Designing an antibody against 7,8-dihydroneopterin aldolase

The target is 7,8-dihydroneopterin aldolase from Bacteroidota: MLTVHLEDLVFHAHHGVYSGESAVGNSFQVSLSVSYDEENIKLNDLQNVINYEELYNIVKKRMAIPMPLLEEVAESIIRKIRHEYAKIKKVSITILKLNAPIEGIHGKVGITLTKKFD

The starting antibody Fv, numbered sequentially along each chain: VH: QVQLVQSGAEVKKPGSSVKVSCKASGGTFGYYDDGWVRQAPGQGLEWVGSVILVLGLINYARKFQGRVTITADKSSNIAYMELTSLRFEDTAVYYCARKDLFGSDDDDDDGGKGMNVWGQGTTVTVSS VL: QSALTQPPSASGSPGQSVTISCTGTYNENEDYGFISWYQQHAGKVPKLMIFEDKLRHSGVPDRFSGSKSGNTASLTVSGLQAEDEADYYCSSLLLDEQTTVFGGGTKLTVL

Predicted structure:
Amino acid sequence: MLTVHLEDLVFHAHHGVYSGESAVGNSFQVSLSVSYDEENIKLNDLQNVINYEELYNIVKKRMAIPMPLLEEVAESIIRKIRHEYAKIKKVSITILKLNAPIEGIHGKVGITLTKKFD
Amino acid sequence: QVQLVQSGAEVKKPGSSVKVSCKASGGTFGYYDDGWVRQAPGQGLEWVGSVILVLGLINYARKFQGRVTITADKSSNIAYMELTSLRFEDTAVYYCARKDLFGSDDDDDDGGKGMNVWGQGTTVTVSS
Amino acid sequence: QSALTQPPSASGSPGQSVTISCTGTYNENEDYGFISWYQQHAGKVPKLMIFEDKLRHSGVPDRFSGSKSGNTASLTVSGLQAEDEADYYCSSLLLDEQTTVFGGGTKLTVL
Repeated sequence: MLTVHLEDLVFHAHHGVYSGESAVGNSFQVSLSVSYDEENIKLNDLQNVINYEELYNIVKKRMAIPMPLLEEVAESIIRKIRHEYAKIKKVSITILKLNAPIEGIHGKVGITLTKKFD
Repeated sequence: QVQLVQSGAEVKKPGSSVKVSCKASGGTFGYYDDGWVRQAPGQGLEWVGSVILVLGLINYARKFQGRVTITADKSSNIAYMELTSLRFEDTAVYYCARKDLFGSDDDDDDGGKGMNVWGQGTTVTVSS
Repeated sequence: QSALTQPPSASGSPGQSVTISCTGTYNENEDYGFISWYQQHAGKVPKLMIFEDKLRHSGVPDRFSGSKSGNTASLTVSGLQAEDEADYYCSSLLLDEQTTVFGGGTKLTVL
């Protein structure tokens, strides 16, 4: 099982329904892992490896579309990745809001969504 | 199914304003990206602006910045587009159109869909 | 800020395939979101056909397909039929401005 990682990508985006939050926007940190079976793949051939740049572009374009819930953003990213790479076995995405305007919170808050495919 | 029903045709003089309404039936504003698109006679589609009410987000095409105001009233399910300082080239059919943030199709219900619901259009004629 | 460029016209005979292009003037991955395609018959409202570059909207026949290569998106209509005669528009989000843009449109004629 080979896993491709994109770690700690930072985006400015307008997700969320918290009062006053979406109009100004927030910084979000996104981490993505995509796993697939390498058993019949020549790993020294770049054409057989999932393209980091294409994964980044999928995340970038989805993060640019404002959504009420981070779960919806995560689901849409996973669906697009699955559509582009039919052979994937597992996708995990973490979306964290940086500097959340919630009383008493001094860290990052967000969600992780993980999907497995047969 | 959601239907978008627009106000009737308008004839306006140059320098005046027009306010077009769009009523959604079978759905609510605020959960969608509700946009306005115009089409001058014999011309292509031109995006004017949109609102995502639940997020408090309003965006206007650069060409219309300063002349257009898009608003919505949750209680009546009516959206409005007001265009001021009208010119002859503003003569067009003005559509309201909805982009579904939450898909309703069987296998394609993620966000980022295009404008899948359109109003019937409102003809605005600017003439002296 | 940037335009999507389409040919003003395209044509084909019944049963043939026709491809309509949509080209951005900037780097597609840095300036544009996903591509949508709309069909408009004369005197009718536009209808969404393709979204997210290649996904067909509900009820759209599979002879309509979308694709993208580099900064050019394409709509291909295979098995061309008389009712496919219409105007076709591509559309995308300008990422930096958070505004939507349409291509200039392509009039498809079925010969």

Nothing here has been measured, and every structure and change in binding is a model's prediction.

The first mutant combines heavy-chain Leu57→Ile with light-chain Phe34→Ile/Glu52→Gly. Leu57 rests on the target's His14 and Pro66, Phe34 lies against Lys61, Arg62 and Lys80, and Glu52 forms a salt bridge with Arg62 and a backbone hydrogen bond with Lys80. Would swapping the starting design for this mutant improve predicted binding? No, it is a large setback, and the model cannot place the antibody reliably. Losing an aromatic ring and an acid beside a basic patch could explain it, though the three replacements are not separated here. The starting design remains the parent, the best design so far.

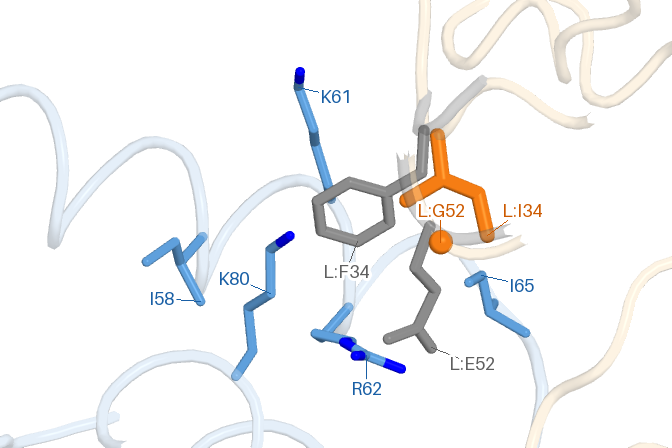
Light-chain Phe34→Ile/Glu52→Gly laid onto the parent's pose near Lys61, Arg62 and Lys80, with old side chains gray, new ones orange and target residues blue. These views use one predicted model apiece and draw its polar contacts as dashes; the text counts only contacts that most of the models share.

Light-chain Gly33, in CDR-L1, only grazes the target's Lys61. Is Gly33→Tyr predicted to bind worse than the parent? Yes, it is worse, with no dependable pose, and it is dropped. The loop may need glycine's small size or flexibility.

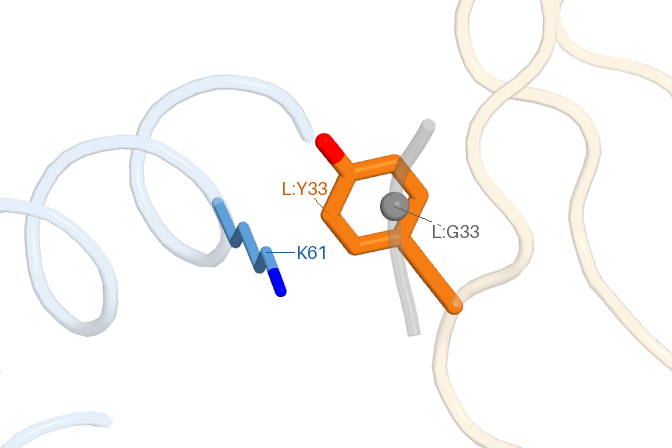
Light-chain Gly33→Tyr beside the target's Lys61.

Heavy-chain Ser104, in CDR-H3, has no lasting contact with the target. Which direction does predicted binding move with Ser104→Pro? Sharply downward, so the parent stays. No convincing complex emerges, perhaps because proline restricts the backbone of a loop whose other residues do reach the target.

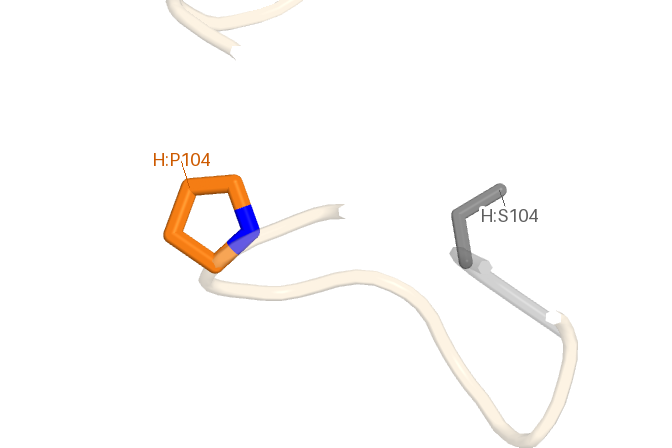
Heavy-chain Ser104→Pro laid onto the parent's pose, with no target residue near enough to draw.

Now take heavy-chain Leu57→Ile alone, at the CDR-H2 position touching the target's His14 and Pro66. Does it enhance modelled binding? No, binding is essentially unaltered, and the parent keeps leucine. Isoleucine holds on to Pro66 and trades His14 for Ser22, so either hydrophobic shape seems to serve. This suggests that the first mutant's loss comes from its light-chain replacements.

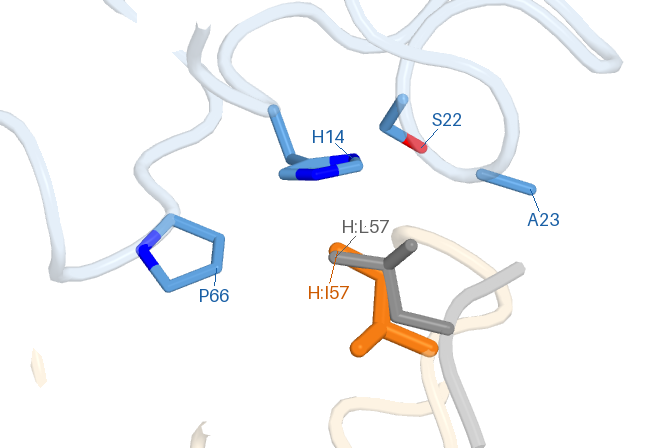
Heavy-chain Leu57→Ile among the target's His14, Ser22, Ala23 and Pro66.

Heavy-chain Gly111, in CDR-H3, makes a backbone hydrogen bond to the target's Arg62. Would adopting Gly111→Arg improve the prediction? No, it is a severe setback and is discarded. The pose becomes uncertain, but in the parent's arrangement the arginine would sit near the target's Arg62, Arg79 and Lys80, where repulsion is likely.

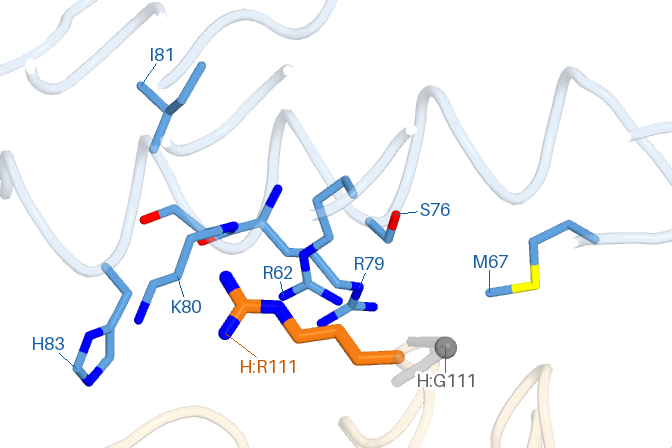
Heavy-chain Gly111→Arg laid onto the parent's pose near the target's Arg62, Met67, Arg79 and Lys80.

With heavy-chain Gly111→Phe replacing that same hydrogen-bonded glycine, is computed binding worse than the parent's? No, it is better, and this mutant becomes the parent. The ring settles against the target's Met67 and Ser76, and heavy-chain Phe102 also reaches Met67. The added nonpolar contact apparently outweighs a lost salt bridge between light-chain Asp53 and the target's Lys80.

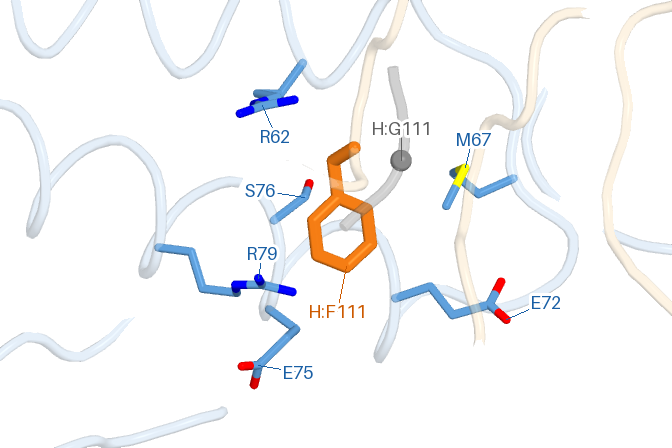
Heavy-chain Gly111→Phe with the target's Arg62, Met67, Ser76 and Arg79.

Heavy-chain Val54, in CDR-H2, just brushes the target's Pro68. Which way does Val54→Ala move predicted binding? Nowhere; it stays about flat, and valine is retained. Alanine makes no persistent contact, while light-chain Asp31 gains a salt bridge to the target's Lys60. The valine's faint touch probably contributes little.

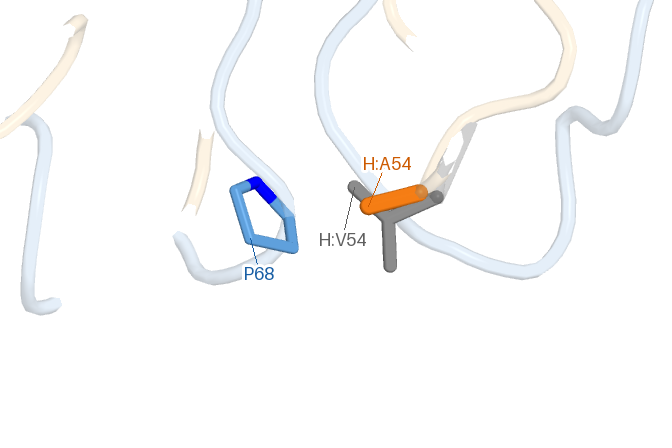
Heavy-chain Val54→Ala beside the target's Pro68.

Light-chain Tyr32, in CDR-L1, scarcely meets the target's Lys61. Does Tyr32→Lys enhance predicted binding? No, it is much the same, and the parent stands. The lysine does not engage the target, and the pose shifts: heavy-chain Leu101 gains contact with Pro68 and Phe102 with Pro68 and Leu69, while heavy-chain Leu55 leaves Val17. These changes may roughly cancel.

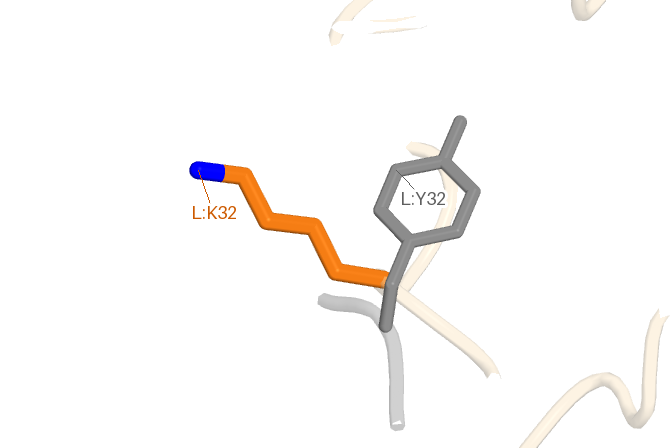
Light-chain Tyr32→Lys, with no target residue near enough to draw.

The parent's heavy-chain Phe111 lies against the target's Met67 and Ser76. Would switching to Phe111→Asn improve modelled binding? No, it is a major setback, so phenylalanine stays. Asparagine finds no stable contact, and a small polar amide is probably a poor substitute for a broad ring against methionine.

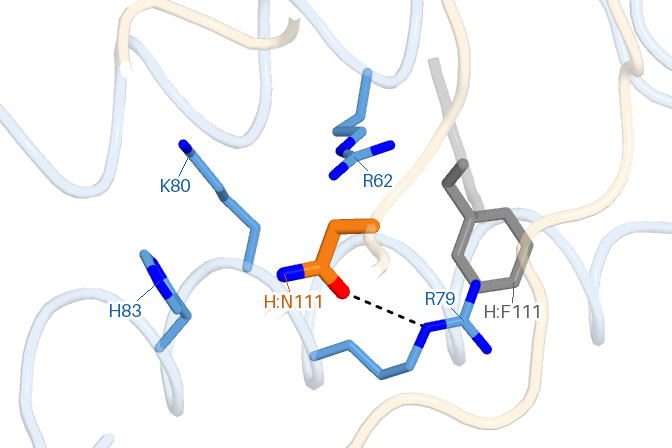
Heavy-chain Phe111→Asn, with the parent laid onto the new pose, near the target's Arg62, Arg79, Lys80 and His83.

Consider heavy-chain Leu101→Pro with light-chain Glu30→Asp/Asp96→Asn. Leu101 presses on the target's Ile65, Glu30 grazes Lys60, and Asp96 has no regular partner. Is this mutant predicted to bind worse than the parent? Yes, far worse, and it is set aside. Pro101 loses the Ile65 contact, while Asp30 and Asn96 behave much like their predecessors. New heavy-chain contacts, from Tyr31 to the target's Glu72, Leu55 to Gly16 and Asp110 to Arg62, do not compensate. Proline in CDR-H3 is a plausible cause, but it is not tested alone.

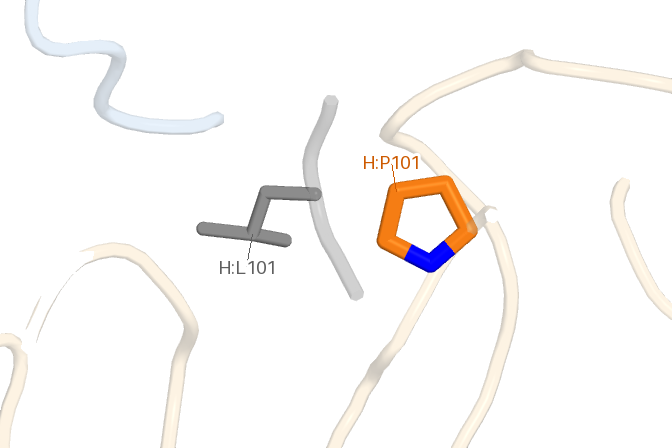
Heavy-chain Leu101→Pro, with the parent laid onto the new pose and no target residue near enough to draw.

Another mutant joins heavy-chain Val54→Ala/Phe111→Leu to light-chain Asn29→Val. Val54 skims the target's Pro68, Phe111 covers Met67 and Ser76, and Asn29 rests on Asn57. In which direction does computed binding go? Steeply downward, leaving the parent in place. Leu111 still meets Met67 and Ser76 and Ala54 grazes Val17 and Pro68, but Val29 loses its partner. The pose shifts, bringing light-chain Gln98 onto Pro66 while heavy-chain Ile52, Leu55 and Phe102 lose Pro66, Val17 and Met67 respectively. Since Val54→Ala is neutral alone, suspicion falls on either or both of the other replacements.

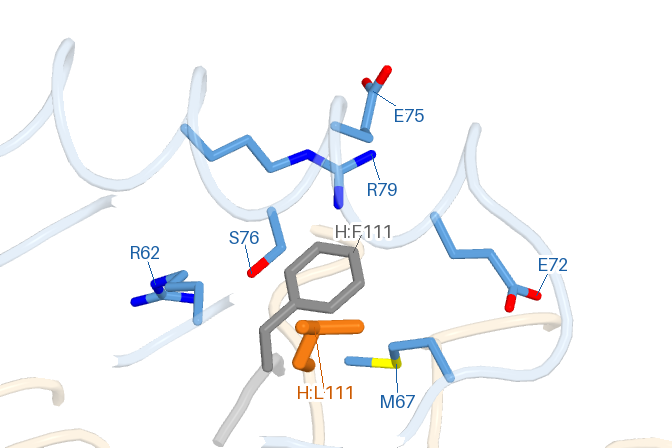
Heavy-chain Phe111→Leu with the target's Arg62, Met67, Ser76 and Arg79.

Light-chain Leu95, in CDR-L3, touches the target's Lys60 and Ala64 only lightly in the parent. Does Leu95→Ile enhance predicted binding? Yes, it does, and this mutant is the new parent. Isoleucine sits firmly against both residues, and light-chain Leu93 gains contact with Ala64. Branching closer to the backbone may fit this stretch of helix more snugly.

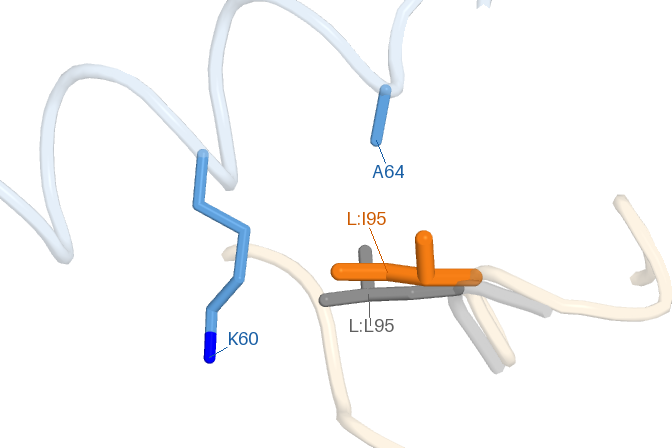
Light-chain Leu95→Ile against the target's Lys60 and Ala64.

Next comes heavy-chain Tyr31→Phe/Leu53→Pro with light-chain Lys54→Asp. Tyr31 lies on the target's Pro68, Leu53 has no consistent contact, and Lys54 rests on His83 and forms a salt bridge with Glu84. Would exchanging the parent for this mutant improve the prediction? Yes, it is an improvement, and all three replacements carry forward. Phe31 spans Met67 and Pro68, while Pro53 stays clear of the target. Asp54 forms a salt bridge with Lys80 and a hydrogen bond with His83, though it sits near the like-charged Glu84. Heavy-chain Phe111 leans toward Arg62 and Met67, leaving Glu75 and Arg79. Both the extra nonpolar contact and the new charge pairing could help, but the credit cannot be divided.

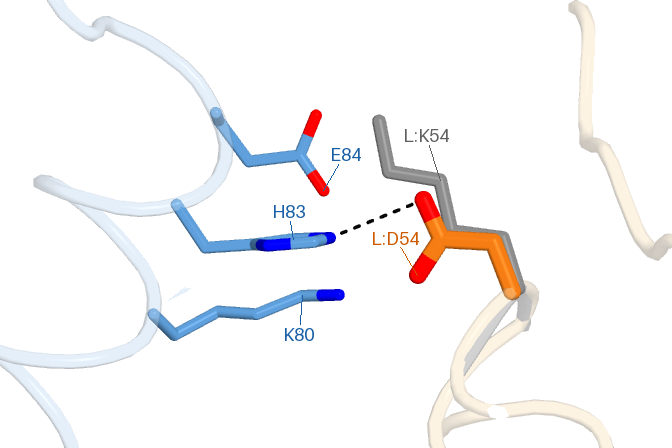
Light-chain Lys54→Asp with the target's Lys80, His83 and Glu84.

In this parent, light-chain Gly33 still only skims the target's Lys61. Is Gly33→Tyr predicted to bind worse here? Yes, much worse, and glycine stays. Tyrosine adds no real contact of its own. Heavy-chain Val54 gains Pro68 and light-chain Phe34 gains Ile65, but Phe34 leaves Lys80, heavy-chain Phe31 leaves Met67, and heavy-chain Phe111 loses its backbone hydrogen bond to Arg62. The bulk probably disturbs how the neighboring loops sit.

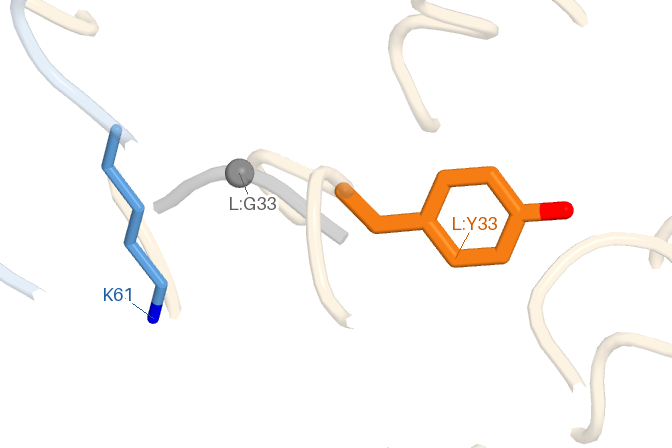
Light-chain Gly33→Tyr near the target's Lys61.

The best design overall carries heavy-chain Tyr31→Phe/Leu53→Pro/Gly111→Phe and light-chain Lys54→Asp/Leu95→Ile. It is predicted to bind far better than the starting design, with a confidently modelled interface.

Its sequence is: VH: QVQLVQSGAEVKKPGSSVKVSCKASGGTFGFYDDGWVRQAPGQGLEWVGSVIPVLGLINYARKFQGRVTITADKSSNIAYMELTSLRFEDTAVYYCARKDLFGSDDDDDDFGKGMNVWGQGTTVTVSS VL: QSALTQPPSASGSPGQSVTISCTGTYNENEDYGFISWYQQHAGKVPKLMIFEDDLRHSGVPDRFSGSKSGNTASLTVSGLQAEDEADYYCSSLLIDEQTTVFGGGTKLTVL

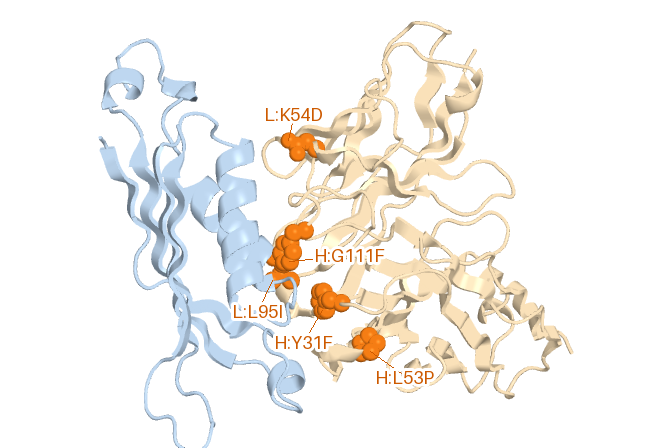
The final complex, with the target pale blue, the antibody pale orange and side chains that differ from the start as orange spheres.

For this target, the predictions favor hydrophobic cover over its Pro66, Met67 and Pro68 loop, supplied by heavy-chain Phe31, Ile52, Leu55, Leu57 and Phe111. Heavy-chain position 111 does best with an aromatic ring, while 57 accepts leucine or isoleucine. Along the target's Lys60 to Ala64 helix, they favor light-chain Ile95 and Leu93, with light-chain Phe34 against Lys61, Arg62 and Lys80. Light-chain acids meet the basic residues: Asp31 pairs with Lys60, Glu52 with Arg62 and Asp54 with Lys80.

The predictions argue against arginine or asparagine at heavy-chain 111, proline at heavy-chain 104 and possibly 101, tyrosine in place of light-chain Gly33, and giving up light-chain Phe34 and Glu52 together.